Side-chain swaps in a minibinder against a DUF2846 domain-containing protein

The target was a DUF2846 domain-containing protein from Idiomarina seosinensis.

Target sequence: MNKLWFSSAPIILFLSSCAFTPATPTIETTYDPYLETEMITAGPFDISYALSWDVNKGTSDGDSVYLIYFTRNGALDSQSTDWLYLENHELYFLIDNQSYHVGSGSHDGNVMTTSSGSPYALETLSYQVKPEFIRKLSQGKSISGRVGSTEFTMSSEQLSILEKFVSRHL

Starting binder sequence: MTRAEKIREALEAIETGSPQGFARMLRRNGITFDEVKAGFAAETDDPEAIARFDDRLEILEGVDRQYRRRRRR

A model of the two together, with the target as the first chain:
Amino acid sequence: MNKLWFSSAPIILFLSSCAFTPATPTIETTYDPYLETEMITAGPFDISYALSWDVNKGTSDGDSVYLIYFTRNGALDSQSTDWLYLENHELYFLIDNQSYHVGSGSHDGNVMTTSSGSPYALETLSYQVKPEFIRKLSQGKSISGRVGSTEFTMSSEQLSILEKFVSRHL
Amino acid sequence: MTRAEKIREALEAIETGSPQGFARMLRRNGITFDEVKAGFAAETDDPEAIARFDDRLEILEGVDRQYRRRRRR
């Protein structure tokens, strides 16, 4: 009776299909004709169902600004009307086991309402960074971070996209 | 794939991916959030379930719009 082994296979298949699946990151270019600004974005880099971040290069008249944004949607977690990052939005990265403090950045919060009247918080965190820091991130083999009290890691797929972003646009 | 099959795929995928991944899948398949709402309503007899699903889709659409709008500012 060698068939008891095969009764485990459905459990294995079931486990592989239950997890949150991050979006495949991309590099996208947009242009705002009113601001005469080109924006090149690498992302989204998903941390959870409710939280993601991206890396951006904005260019106007040949001058470039580099930004990291985090976006949190409260409707997608259990604390839908709470501000999770208003009081603490310090950003740190660990790049190959070395800590880098990016700073506190800025917090932009909006209260949104569904058509049925349910309110929820949207939070955007922004951090202006030097291109040298983005380059440092792209060269890392192991990258993790913490925004406020939320810890996250970068996957190899996310890092690959960041490397392409740096190679093409920095 | 037919349009109906794409909508069925979206109905099955809504709980397993990120909002941005869901929105991207809809765009790749050329289907809209409204079509997904209509697909659910066609299979569901409970008005309260339809209202909750509509709210869910509106939230996902709003996250996608906010993400895209932020890149322009």

All structures and binding effects were computed estimates that await experimental confirmation.

(1) Due to the binder swaps T16→W in helix 1 and V63→L in helix 4, the predicted interaction was undermined. Neither this candidate nor the starting binder could be placed reliably on the target, so contacts offered no explanation. The starting binder remained the working design.

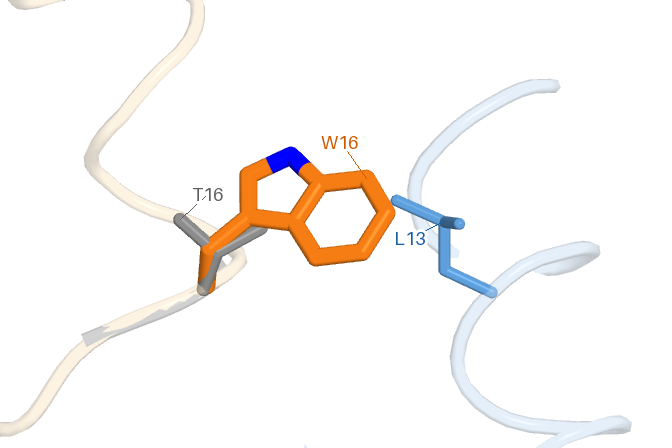
T16→W near target L13, with the old binder laid onto the new pose (old side chain gray, new one orange, target residues blue). Dashes in these pictures mark polar contacts in a single prediction; a bond that most other predictions lack is treated as absent in the text.

(2) Binding was examined for S18→Q in a loop together with R70→H in helix 4, and the result was a predicted loss relative to the working design. The binding geometry stayed uncertain, neither swap could be singled out, and both were dropped.

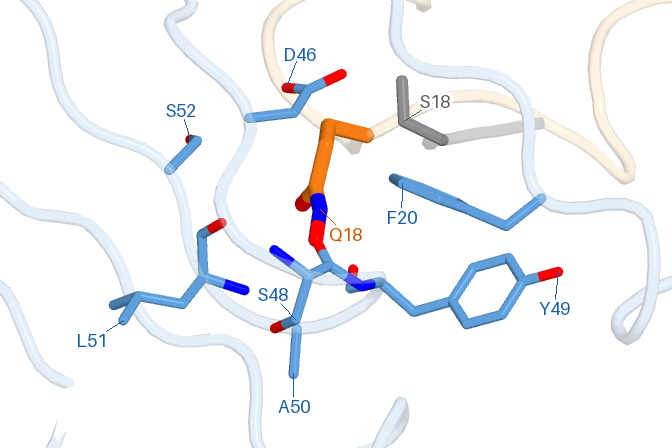
S18→Q, with target residues including F20, D46 and Y49.

(3) When D55→S was put into helix 4, predicted affinity fell. With no dependable pose before or after, the cause was unresolved, and D55 was retained.

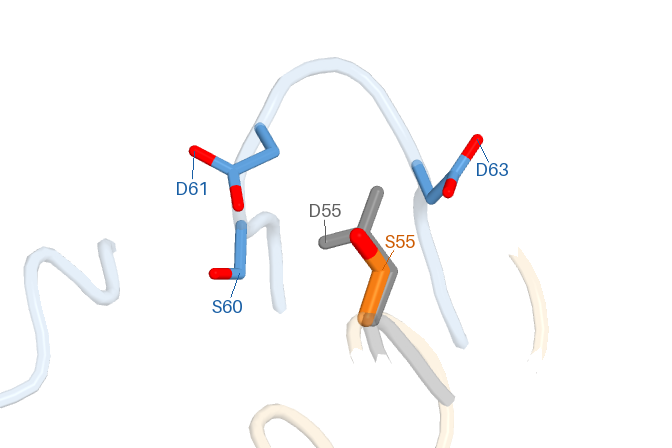
D55→S near target S60, D61 and D63, with the old binder laid onto the new pose.

(4) Due to E15→F in helix 1, the modelled interaction was reinforced. A defined pose emerged, in which F15 grazed target Y49. Exchanging a carboxylate for an aromatic ring may have suited this tyrosine's surroundings, although so light a contact hardly explained the gain. This candidate became the working design.

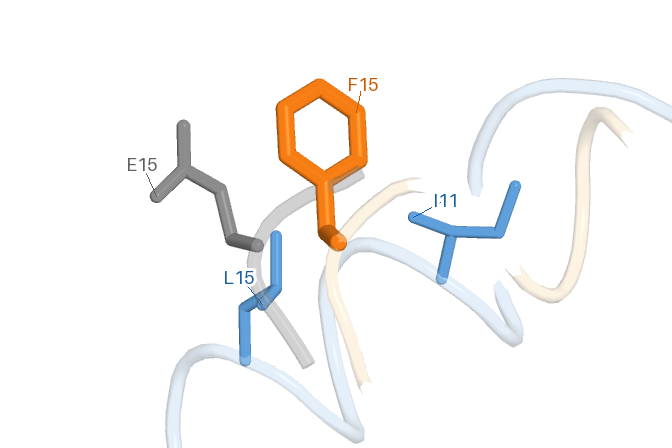
E15→F, with target I11 and L15.

(5) For R8→Y in helix 1, computed binding showed a loss against the working design. R8 had made no consistent target contact, yet the pose became uncertain without it, suggesting an indirect effect. The swap was rejected.

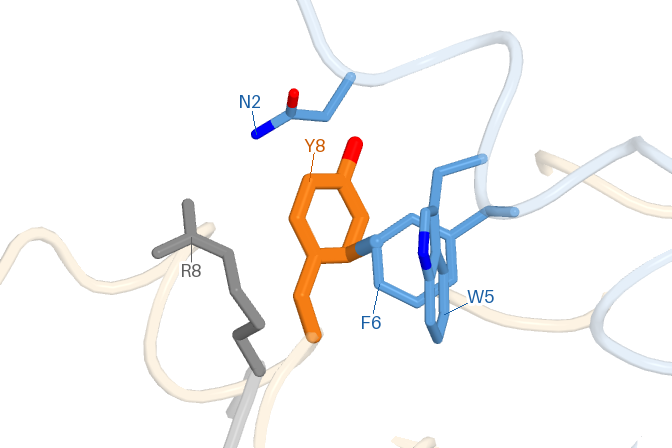
R8→Y, with target N2, W5 and F6.

(6) With Q20→M in helix 2, predicted affinity held. Q20 had rested against target P44 and hydrogen-bonded to target T71. Methionine kept only the packing, while binder R71 gained a hydrogen bond to target T41. The glutamine's bond thus appeared dispensable or compensated, and the working design kept Q20.

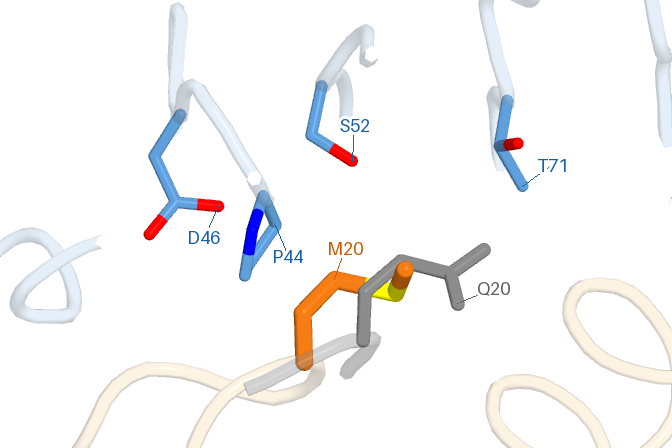
Q20→M, with target P44, D46, S52 and T71.

(7) After E43→H in helix 3, the predicted interaction was essentially undisturbed. The glutamate's faint contacts with target F6 and S7 disappeared, as did the packing of binder R24 against target G43. These contacts apparently contributed little, and the swap was not adopted.

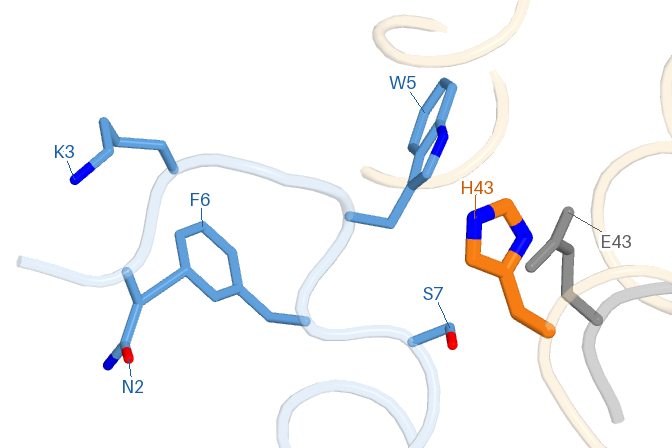
E43→H, with target residues including K3, F6 and S7.

(8) Binding was assessed for Q20→E, and the prediction was a loss relative to the working design. Glutamine had engaged target P44 and T71, whereas glutamate left no reliable pose. Since neutral methionine had been tolerated, the likely problem was a negative charge near target D54. Q20 stayed.

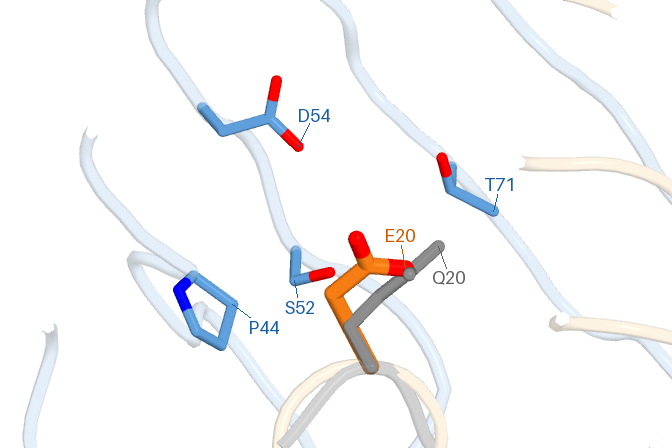
Q20→E, with target P44, S52, D54 and T71.

(9) When R70→F and R71→V were put into helix 4, predicted affinity rose sharply. R70 had formed a salt bridge with target D54, hydrogen-bonded to target T71 and leaned on target Y69; F70 instead lay against target N56, L67 and Y69. R71 had only brushed target M39 and Y69, whereas V71 settled onto target T30 and M39. The pose shifted, and binder R24 moved its salt bridge from target E28 to D54. Nonpolar side chains probably suited these partly hydrophobic strands, but the swaps' separate contributions were unknown. Both entered the working design.

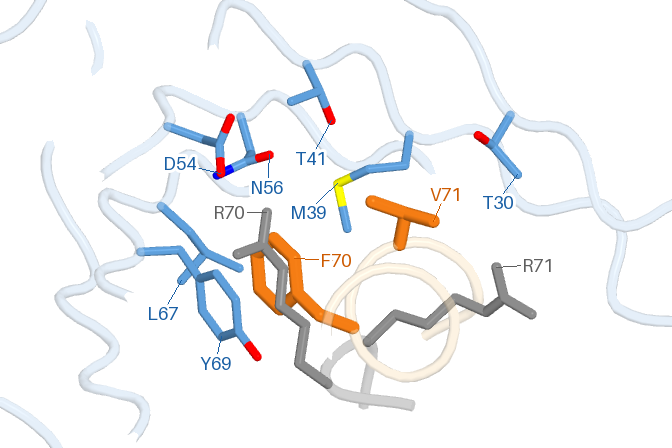
R70→F and R71→V, with target residues including T30, M39, D54, N56, L67 and Y69.

(10) Due to P19→K in helix 2, the modelled interaction was severely undermined. Proline had nestled against target Y49 and L76, and with lysine the binder could no longer be placed reliably. A long, charged side chain probably fitted this hydrophobic spot poorly, and proline's rigidity may also have mattered. P19 was retained.

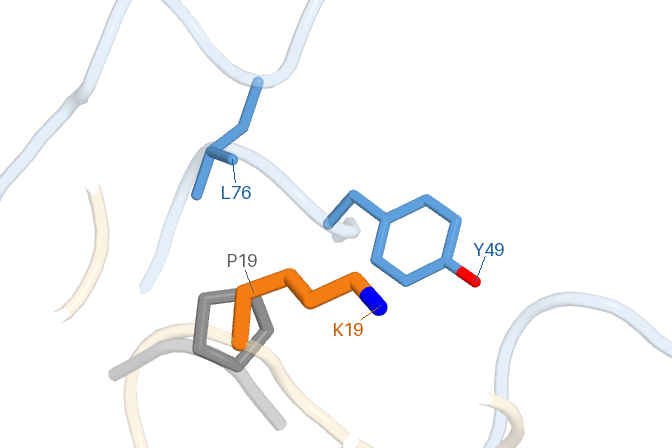
P19→K, with target Y49 and L76.

(11) For L60→Y in helix 4, computed binding showed a gain over the working design. Leucine had made no lasting target contact, but tyrosine reached target L76, plausibly covering more nonpolar surface with its longer ring. Binder Q20 and R24 gained hydrogen bonds to target T71 and the target G43 backbone, respectively, while binder S18 traded target T21, P22 and A23 for F20. The swap was carried forward.

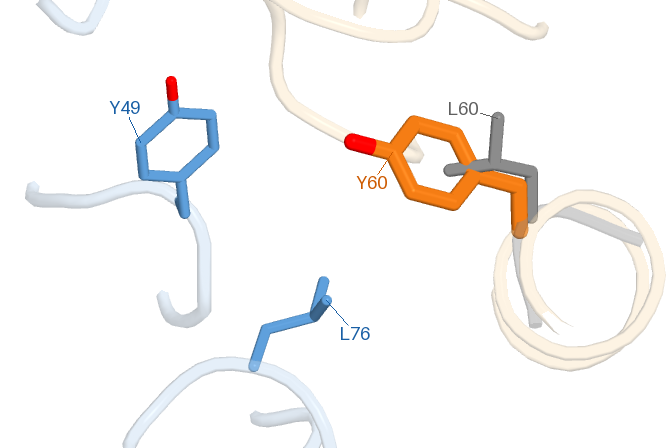
L60→Y, with target Y49 and L76.

(12) When R24→A in helix 2 was combined with Y60→L, predicted affinity fell steeply. R24 had touched target E28 and P44, bonded to the target G43 backbone and paired with target D54, while Y60 had covered target L76. No dependable pose remained. Because Y60→L alone would simply restore candidate 9, which had a defined pose, removing the arginine probably caused that collapse. Neither swap was kept.

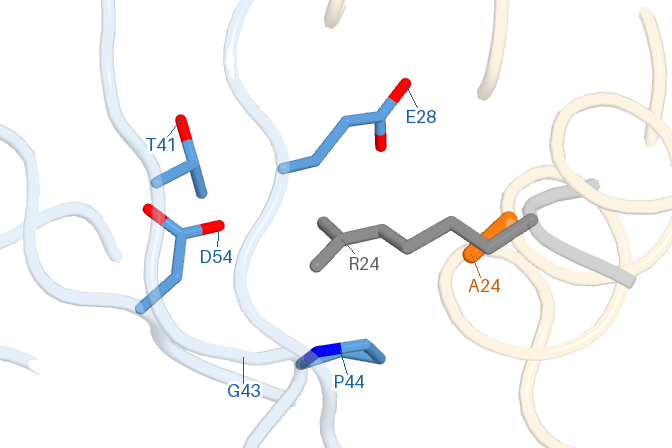
R24→A, with target E28, T41, G43, P44 and D54.

(13) Due to R8→Y in helix 1 and I59→Y in helix 4, the predicted interaction was greatly weakened. Position 8 lost a marginal contact with target F6. Y59 kept isoleucine's packing against target A75, L76, T114 and Y120, and its backbone gained a hydrogen bond to target N73. However, binder T16 lost its backbone bond to target T21, and binder Q66 left target L122. The larger ring may have displaced these contacts, but R8→Y had already been unfavorable alone, so blame could not be assigned. Both were discarded.

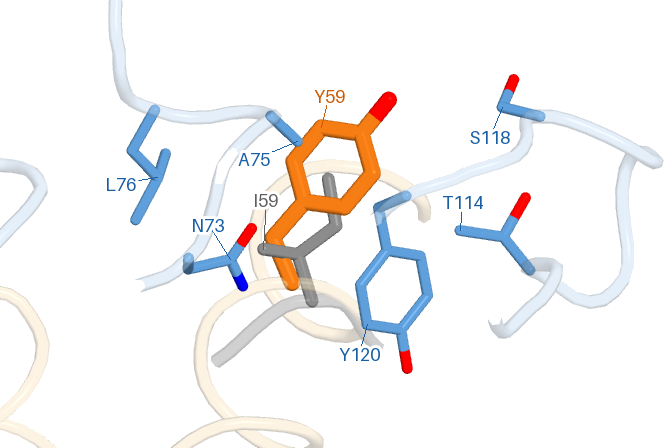
I59→Y, with target residues including N73, A75, L76, T114 and Y120.

(14) Binding was examined for V63→S in helix 4, and the result was a predicted loss. Valine had sat against target N73, whereas serine only skimmed target T71, N73 and L122. In the shifted pose, binder Y67 and F70 gained contacts, but binder Q20 lost its bond to target T71 and binder E58 its packing against target T114 and S115. Serine was probably too small or polar to seat the helix equally well, and V63 stayed.

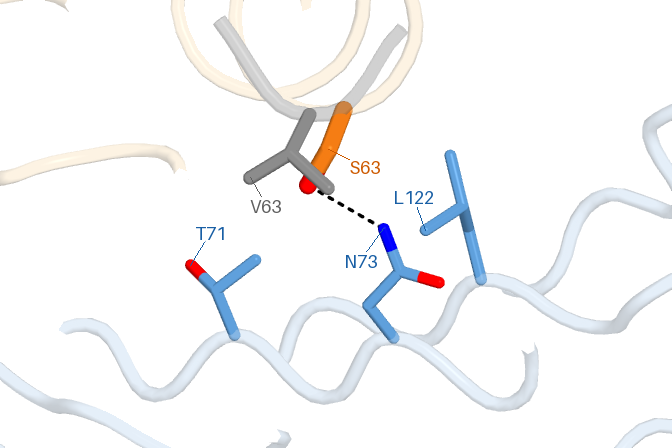
V63→S, with target T71, N73 and L122.

(15) When I14→L was put into helix 1, predicted affinity fell markedly. Neither residue contacted the target consistently, yet binder S18 lost its packing against target F20, as did binder E58 against target T114 and S115. A new salt bridge from binder R28 to target E28 did not compensate. Altered branching may have disturbed the binder's own packing, though the contacts did not establish this. I14 was retained.

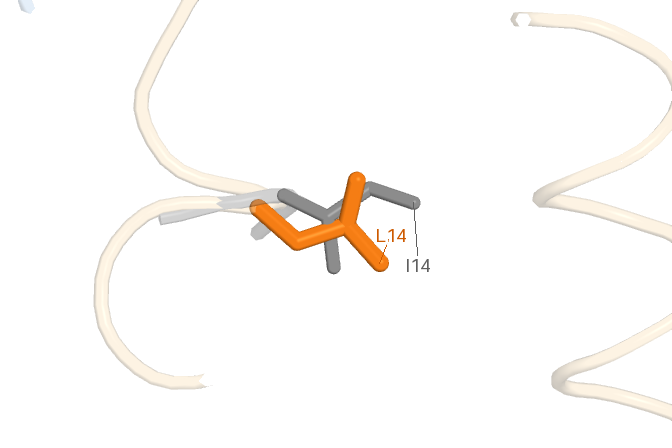
I14→L, with no target residue close enough to be drawn.

(16) Due to F15→R in helix 1 and Y67→R in helix 4, the modelled interaction was strongly undermined. The backbone of F15 had hydrogen-bonded to target Y49; R15 merely grazed target A19 and Y49. Position 67 exchanged packing against target T41 for a salt bridge, a hydrogen bond and packing with target D54, N56 and Y69, respectively. The pose shifted and binder R24 lost its bridge to D54, suggesting competition between the arginines, although neither swap was tested alone. Both were rejected.

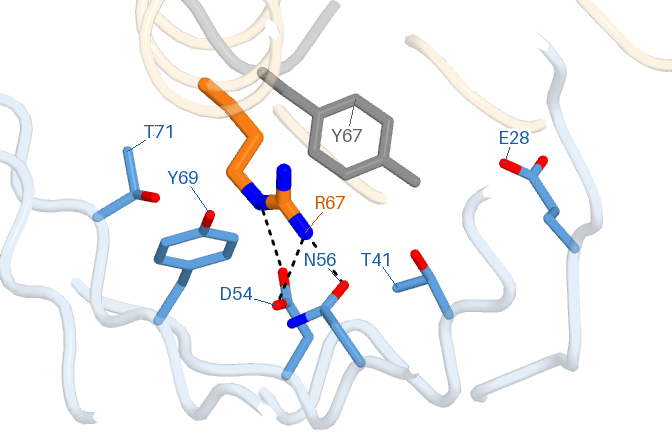
Y67→R, with target residues including T41, D54, N56 and Y69.

The best design was candidate 11, carrying E15→F, L60→Y, R70→F and R71→V. It had a confidently modelled interface and was predicted to bind far better than the starting binder.

Final binder sequence: MTRAEKIREALEAIFTGSPQGFARMLRRNGITFDEVKAGFAAETDDPEAIARFDDRLEIYEGVDRQYRRFVRR

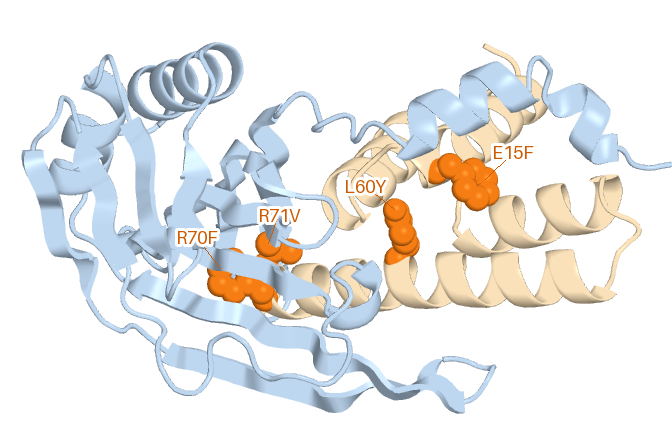
The whole final complex, with the target pale blue, the binder pale orange and side chains that differ from the start as orange spheres.

Overall, the predictions favored a largely hydrophobic face on binder helix 4: aromatic F70 with compact V71 on the strands around target M39 and Y69, V63 against target N73, and I59 with aromatic Y60 at target L76. In helix 2, they favored proline at 19, an uncharged side chain at 20 against target P44, and arginine at 24 paired with target D54. In helix 1, they favored phenylalanine at 15 near target Y49, and isoleucine at 14 despite its lack of steady target contact. They disfavored lysine at 19, glutamate at 20, serine at 63 and tyrosine at 8. Tyrosine at 59 and arginine at 15 or 67 were suspect only from paired swaps. New salt bridges brought no predicted gain in candidates that also gave up packing against target T114 or L122.